Client: The target is a bacterial response regulator, with this sequence: RMMDDSFNYSDQPLVLVVDDVPDNLELMSELLLDSYRVKVASTGINALRIAASDTPPDLILLDVMMPGMDGYEVCRALKQNPRTENIPVIFLT

The starting minibinder is: MIEKKFELKNPKYGNWEVELKAKELNEEFVEVELKAKNEEGEEYSFTFKEPKEYSEKDLKDNEEAATKKAQAILDLLLKR

In silico complex, binder last:
Amino acid sequence: RMMDDSFNYSDQPLVLVVDDVPDNLELMSELLLDSYRVKVASTGINALRIAASDTPPDLILLDVMMPGMDGYEVCRALKQNPRTENIPVIFLT
Amino acid sequence: MIEKKFELKNPKYGNWEVELKAKELNEEFVEVELKAKNEEGEEYSFTFKEPKEYSEKDLKDNEEAATKKAQAILDLLLKR
């Protein structure tokens, strides 16, 4: 069934998956899509932009080992910004 | 050490008792372990590392964040 009053896809939490490896993004998206809305980011900079957007994620799955801005640096930036500081982060190690 | 226990209702997988523990690995990092047990007594666990101060913020100071983390971990564990 498509959307109706008993189930609404807009009620699913939004997860942002952050990983610089395309295969990892694809795998995580496949695992999550039946329970979550999913956005992906391949860089820390884009992750921060999406997290601070008008449609912020409810949760971030965040790879640690990324070139440039690594996962810990992304998390630090998220927690220092009042718009994003309360979004929970799970690190992928 | 941070420890939280709570009940979690998962839309797809039912009701769970969840325990999140964060134990120190060193001055900067903790290891977070989630243990979840459903009404049938099936038990699952998942472990990951994170910075200590962020674990305190998410697990100790923000119950909604801890619940969201547990929900996502459960969904990943059970999805396969």

Consultant: Every structure and outcome here comes from computation, with nothing measured at the bench.

Client: What does Tyr54→Phe do? In the binder's first helix, that tyrosine lies against the target's Cys75, Arg76 and Lys79.

Consultant: Predicted affinity is higher, and this variant becomes the incumbent. Phe54 keeps Cys75 and Lys79, trading Arg76 for the target's Phe91. The partly greasy site probably prefers a ring without a hydroxyl.

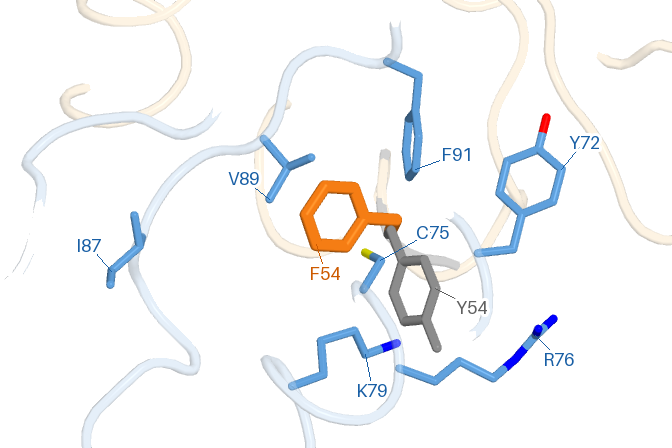
Tyr54→Phe near target Cys75, Lys79 and Phe91, with the old side chain gray, the new orange and target residues blue. Each close-up shows one of several predicted models, with close polar atoms joined by dashes; a bond that most other predictions lack is treated as absent in the text.

Client: And Ala65→Lys, in the binder's second helix, where alanine rests on the target's Pro88?

Consultant: It is far less likely to bind, by the model, and no reliable bound arrangement emerges. There may be no room for a long, charged side chain.

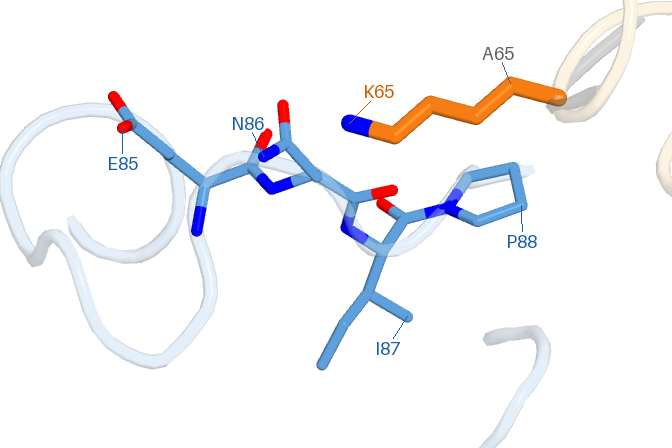
Ala65→Lys, overlaid on the incumbent's pose, near target Asn86 and Pro88.

Client: What about Ala65→Gly, at that same contact with Pro88?

Consultant: Predicted affinity rises, so glycine is carried forward. It only grazes Pro88, but binder Phe46 now meets target Ile90, and binder Asn62 hydrogen-bonds to the backbone of target Asn86. Removing the methyl may let the surfaces settle closer.

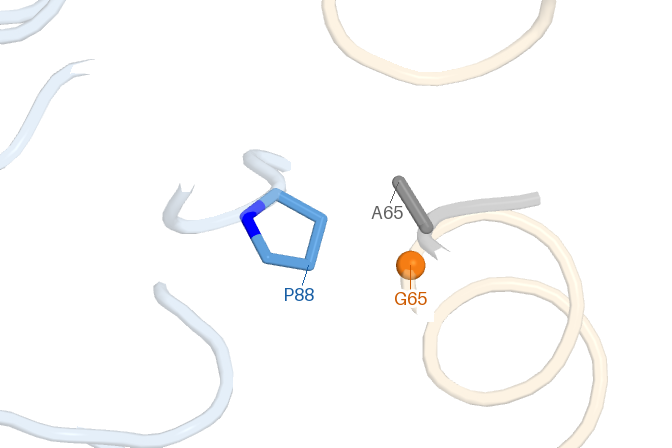
Ala65→Gly beside target Pro88.

Client: How do Phe29→Asp and Asp75→Gly fare together? The binder's Phe29, on its third strand, touches target Tyr72; its Asp75, in the second helix, packs against and hydrogen-bonds to target Tyr36.

Consultant: Predicted affinity is much lower. Neither replacement keeps a stable contact, and binder Phe46 and Phe48 come off the target. Lost packing on the tyrosines could explain it, though the mutations cannot be judged separately.

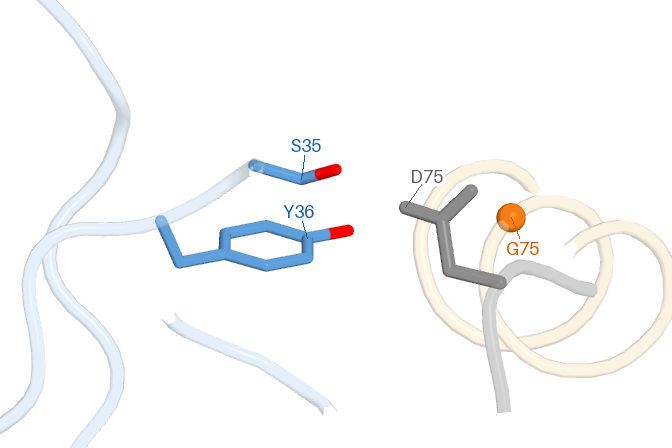
Asp75→Gly near target Ser35 and Tyr36.

Client: What about Lys69→Ile in the second helix? The lysine touches target Ile90 and hydrogen-bonds to the backbone of target Val89.

Consultant: By the model, this variant is far more likely to bind, and it takes over as incumbent. Ile69 sits against Pro88 and Ile90, while binder Leu76 reaches target Leu61. A branched hydrocarbon probably suits this nonpolar patch better than a charge, despite the lost hydrogen bond.

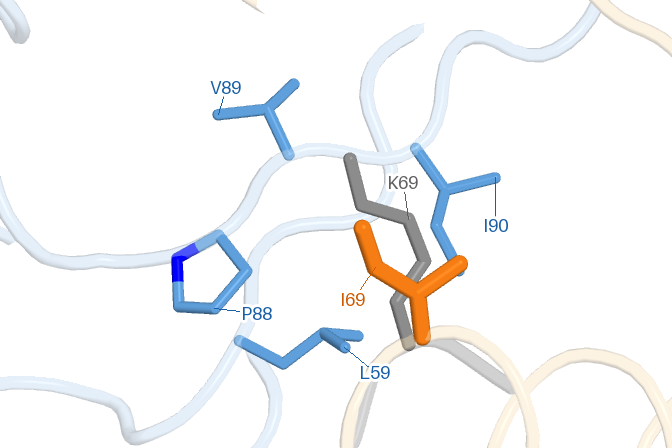
Lys69→Ile near target Pro88, Val89 and Ile90.

Client: And Ile73→Asn with Asp75→His, along the same helix? Ile73 contacts target Ile90, and Asp75 holds target Tyr36.

Consultant: Predicted affinity drops. His75 touches the target's Leu32 and Tyr36 and hydrogen-bonds to its Leu31 backbone, but Asn73 scarcely reaches Ile90, and binder Phe48 loses its packing. Weaker cover of Ile90 is a plausible cause, though neither mutation is isolated.

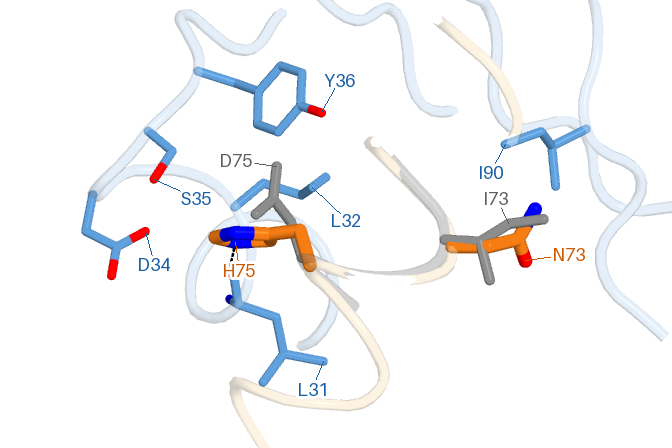
Ile73→Asn and Asp75→His near target Leu31, Leu32, Tyr36 and Ile90.

Client: Does Lys49→Arg matter? This residue on the binder's fourth strand makes a backbone hydrogen bond with target Tyr72.

Consultant: Predicted affinity is about the same, so the incumbent stays. Arg49 keeps that bond, which presumably depends little on the side chain.

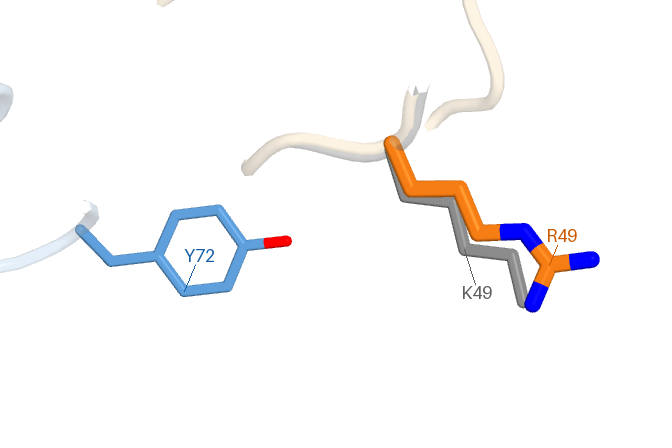
Lys49→Arg beside target Tyr72.

Client: What about Phe48→Lys next door, where the ring covers the target's Ile90 and Phe91?

Consultant: The model makes binding much less likely. Lys48 still touches Phe91 and hydrogen-bonds to its backbone and to target Thr93, but leaves Ile90. The binder's Phe29 and Lys49 also lose target Tyr72. Polar bonds seem a poor substitute for aromatic packing here.

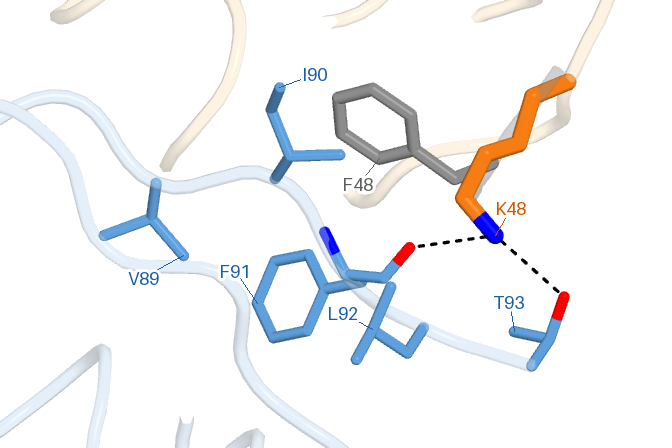
Phe48→Lys near target Ile90, Phe91 and Thr93.

Client: And Lys57→Val with Asn62→Ala? Lys57, in the first helix, touches target Lys79 and forms a salt bridge with target Glu85. Asn62, in a loop, bonds to the target's Asn86 backbone.

Consultant: Predicted affinity falls sharply, and the binder cannot be placed with confidence. Neither new side chain can make those polar links, which may be the reason, but their separate effects are unknown.

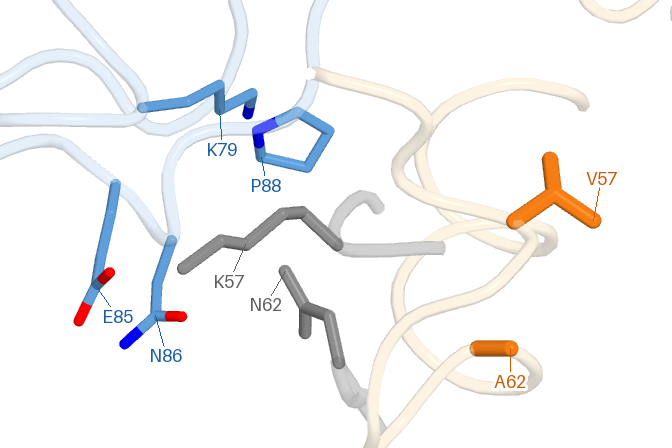
Lys57→Val and Asn62→Ala, overlaid on the incumbent's pose, near target Lys79, Glu85 and Asn86.

Client: How does Phe48→Ala do, at the contact with target Ile90 and Phe91?

Consultant: It is far less likely to bind, by the model. Ala48 just brushes the target's Phe91 and Thr93, and binder Ala72 and Leu76 lose target Leu59 and Leu61, respectively. Taken with the lysine result, this suggests the site needs a large ring.

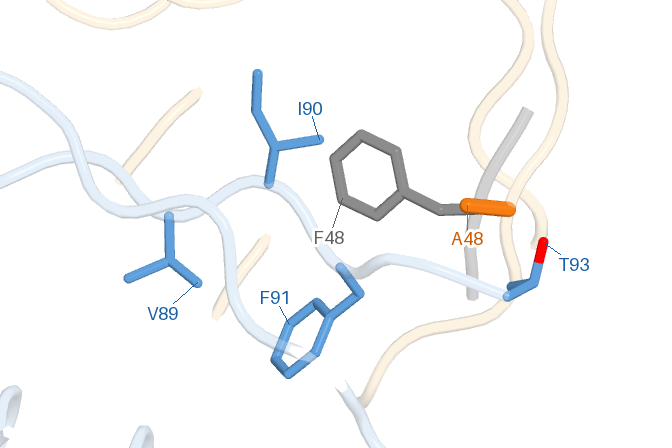
Phe48→Ala near target Ile90, Phe91 and Thr93.

Client: What about the binder's Asp58→Glu, in the first helix? On the target, the aspartate pairs with Lys79, touches Pro88 and hydrogen-bonds to the Val89 backbone.

Consultant: Predicted affinity is much lower. Glu58 keeps all those interactions, so its own contacts don't explain the loss. Packing on target Leu59 and Leu61 disappears, hinting that the extra length shifts the binder.

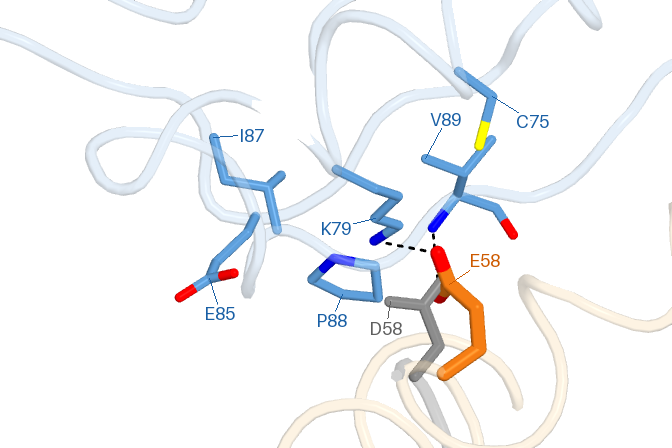
Binder Asp58→Glu near target Lys79, Pro88 and Val89.

Client: And Glu53→Gln, in the same helix, where glutamate forms a salt bridge with target Arg76?

Consultant: Predicted affinity is essentially unchanged, and the incumbent remains. Gln53 hardly contacts Arg76, so that bridge appears to contribute little.

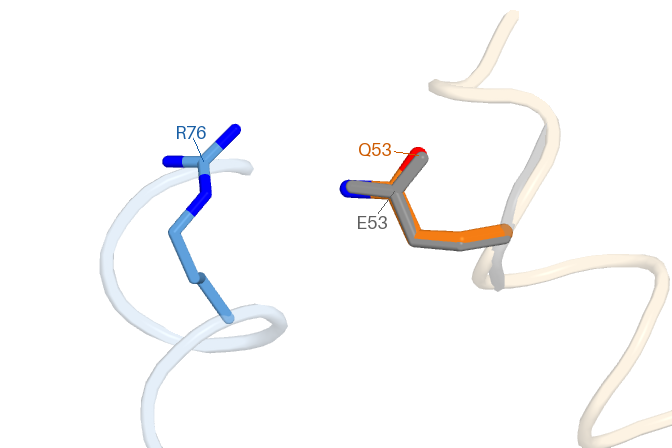
Glu53→Gln beside target Arg76.

Client: What of Phe48→Tyr with Ala72→Val? Phe48 covers target Ile90 and Phe91. Ala72, in the second helix, touches target Leu59 and makes a backbone hydrogen bond with target Tyr36.

Consultant: This variant is more likely to bind, by the model, and both mutations enter the incumbent. Tyr48 preserves the ring's contacts, while Val72 nestles against Tyr36, Leu59 and Ile90. Binder Gln71 now supplies the backbone bond to Tyr36, and binder Phe54 reaches target Tyr72. Valine may fill the hydrophobic space better, but neither mutation can be credited alone.

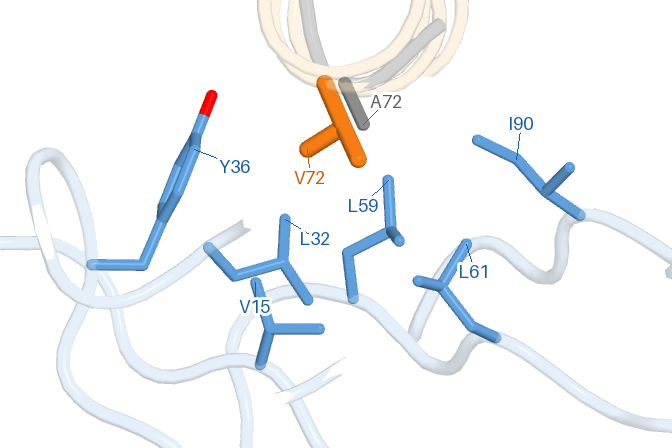
Ala72→Val among target Tyr36, Leu59 and Ile90.

Client: What does the reversal Phe54→Tyr do now? The ring touches the target's Tyr72, Cys75, Arg76, Lys79 and Phe91.

Consultant: It lowers predicted affinity. Tyr54 gains a hydrogen bond to the Arg76 backbone but loses Tyr72. As before, the hydroxyl seems to cost more than it returns.

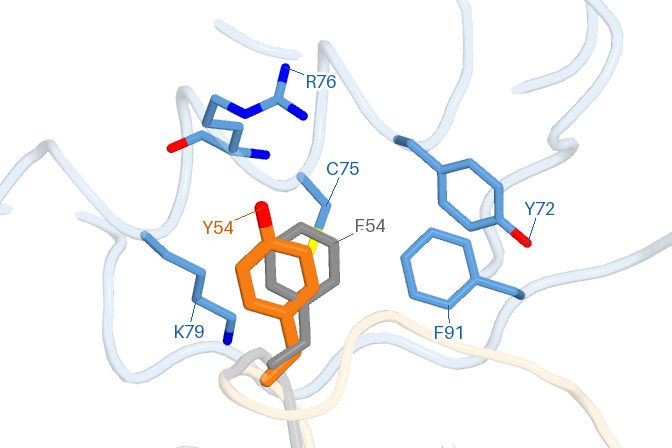
Phe54→Tyr near target Tyr72, Arg76 and Phe91.

Client: And the binder's Lys68→Glu with Lys79→Glu? Lys68, in the second helix, touches target Pro88. Lys79, in the tail, touches target Leu31 and pairs with target Asp34.

Consultant: By the model, binding is less likely. Glu79 keeps Leu31 but faces Asp34, and Glu68 lies near the target's Asp58. Repulsion between like charges is the probable cause, at either site or both.

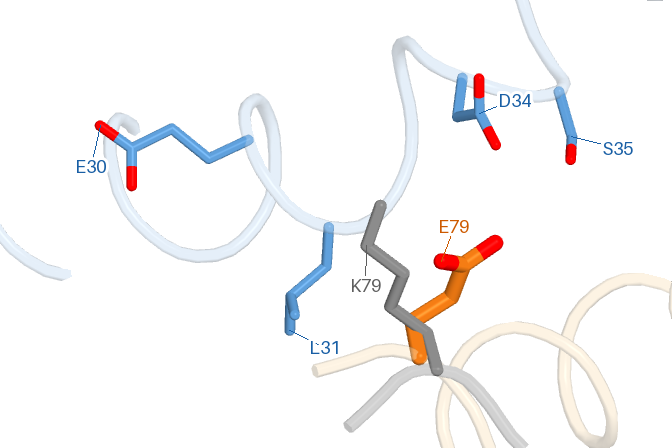
Binder Lys79→Glu near target Leu31 and Asp34.

Client: What about Lys57→Glu, where the binder's lysine touches target Lys79 and bridges to target Glu85?

Consultant: Predicted affinity is far lower. Glu57 still touches Lys79 but now sits close to Glu85, probably turning attraction into repulsion. The earlier variant containing Val57 is also consistent with a need for positive charge here.

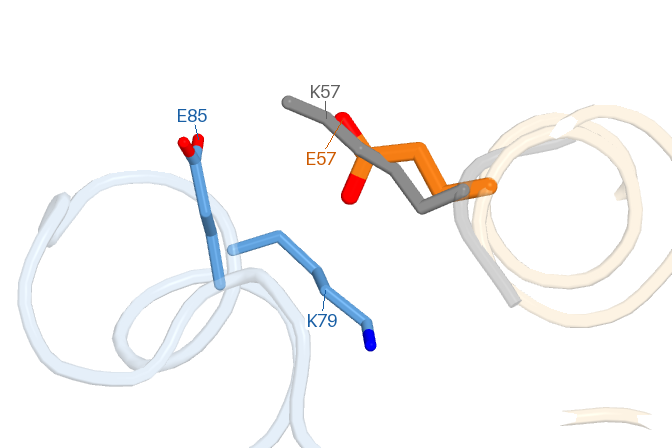
Lys57→Glu near target Lys79 and Glu85.

Client: Which design comes out best overall?

Consultant: The incumbent carrying Phe48→Tyr, Tyr54→Phe, Ala65→Gly, Lys69→Ile and Ala72→Val. Its predicted affinity is far higher than the starting design's, and its interface is modelled with confidence. Its sequence is: MIEKKFELKNPKYGNWEVELKAKELNEEFVEVELKAKNEEGEEYSFTYKEPKEFSEKDLKDNEEGATKIAQVILDLLLKR

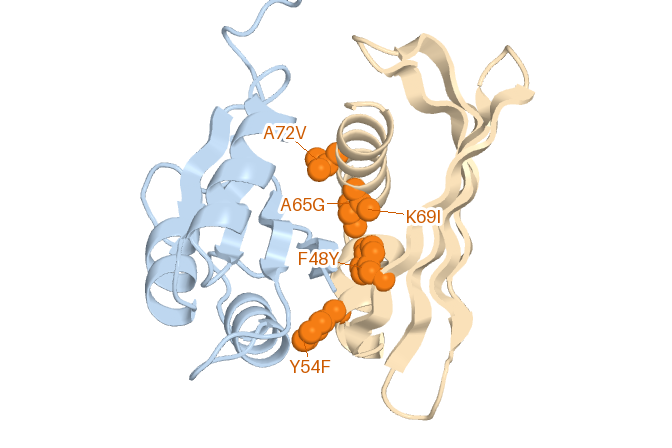
The final complex, target pale blue and binder pale orange, with side chains that differ from the start as orange spheres.

Client: So what does this target want from a binder?

Consultant: The predictions favor hydrophobic cover for the target's Pro88, Ile90, Phe91 and Leu59. On the binder, that means an aromatic ring at 48, phenylalanine over tyrosine at 54, isoleucine at 69 and tiny glycine at 65. Val72 and Ile73 fit this pattern, and Phe29 and Asp75 look worth keeping, though all were changed only in pairs.

Around that patch, the predictions favor binder Lys57 opposite target Glu85, and the short binder Asp58 opposite target Lys79. Binder positions 49 and 53 tolerate conservative changes. The model disfavors lysine at 65, lysine or alanine at 48, glutamate at 58, and acidic side chains facing the target's Glu85 or, less certainly, its Asp34 and Asp58.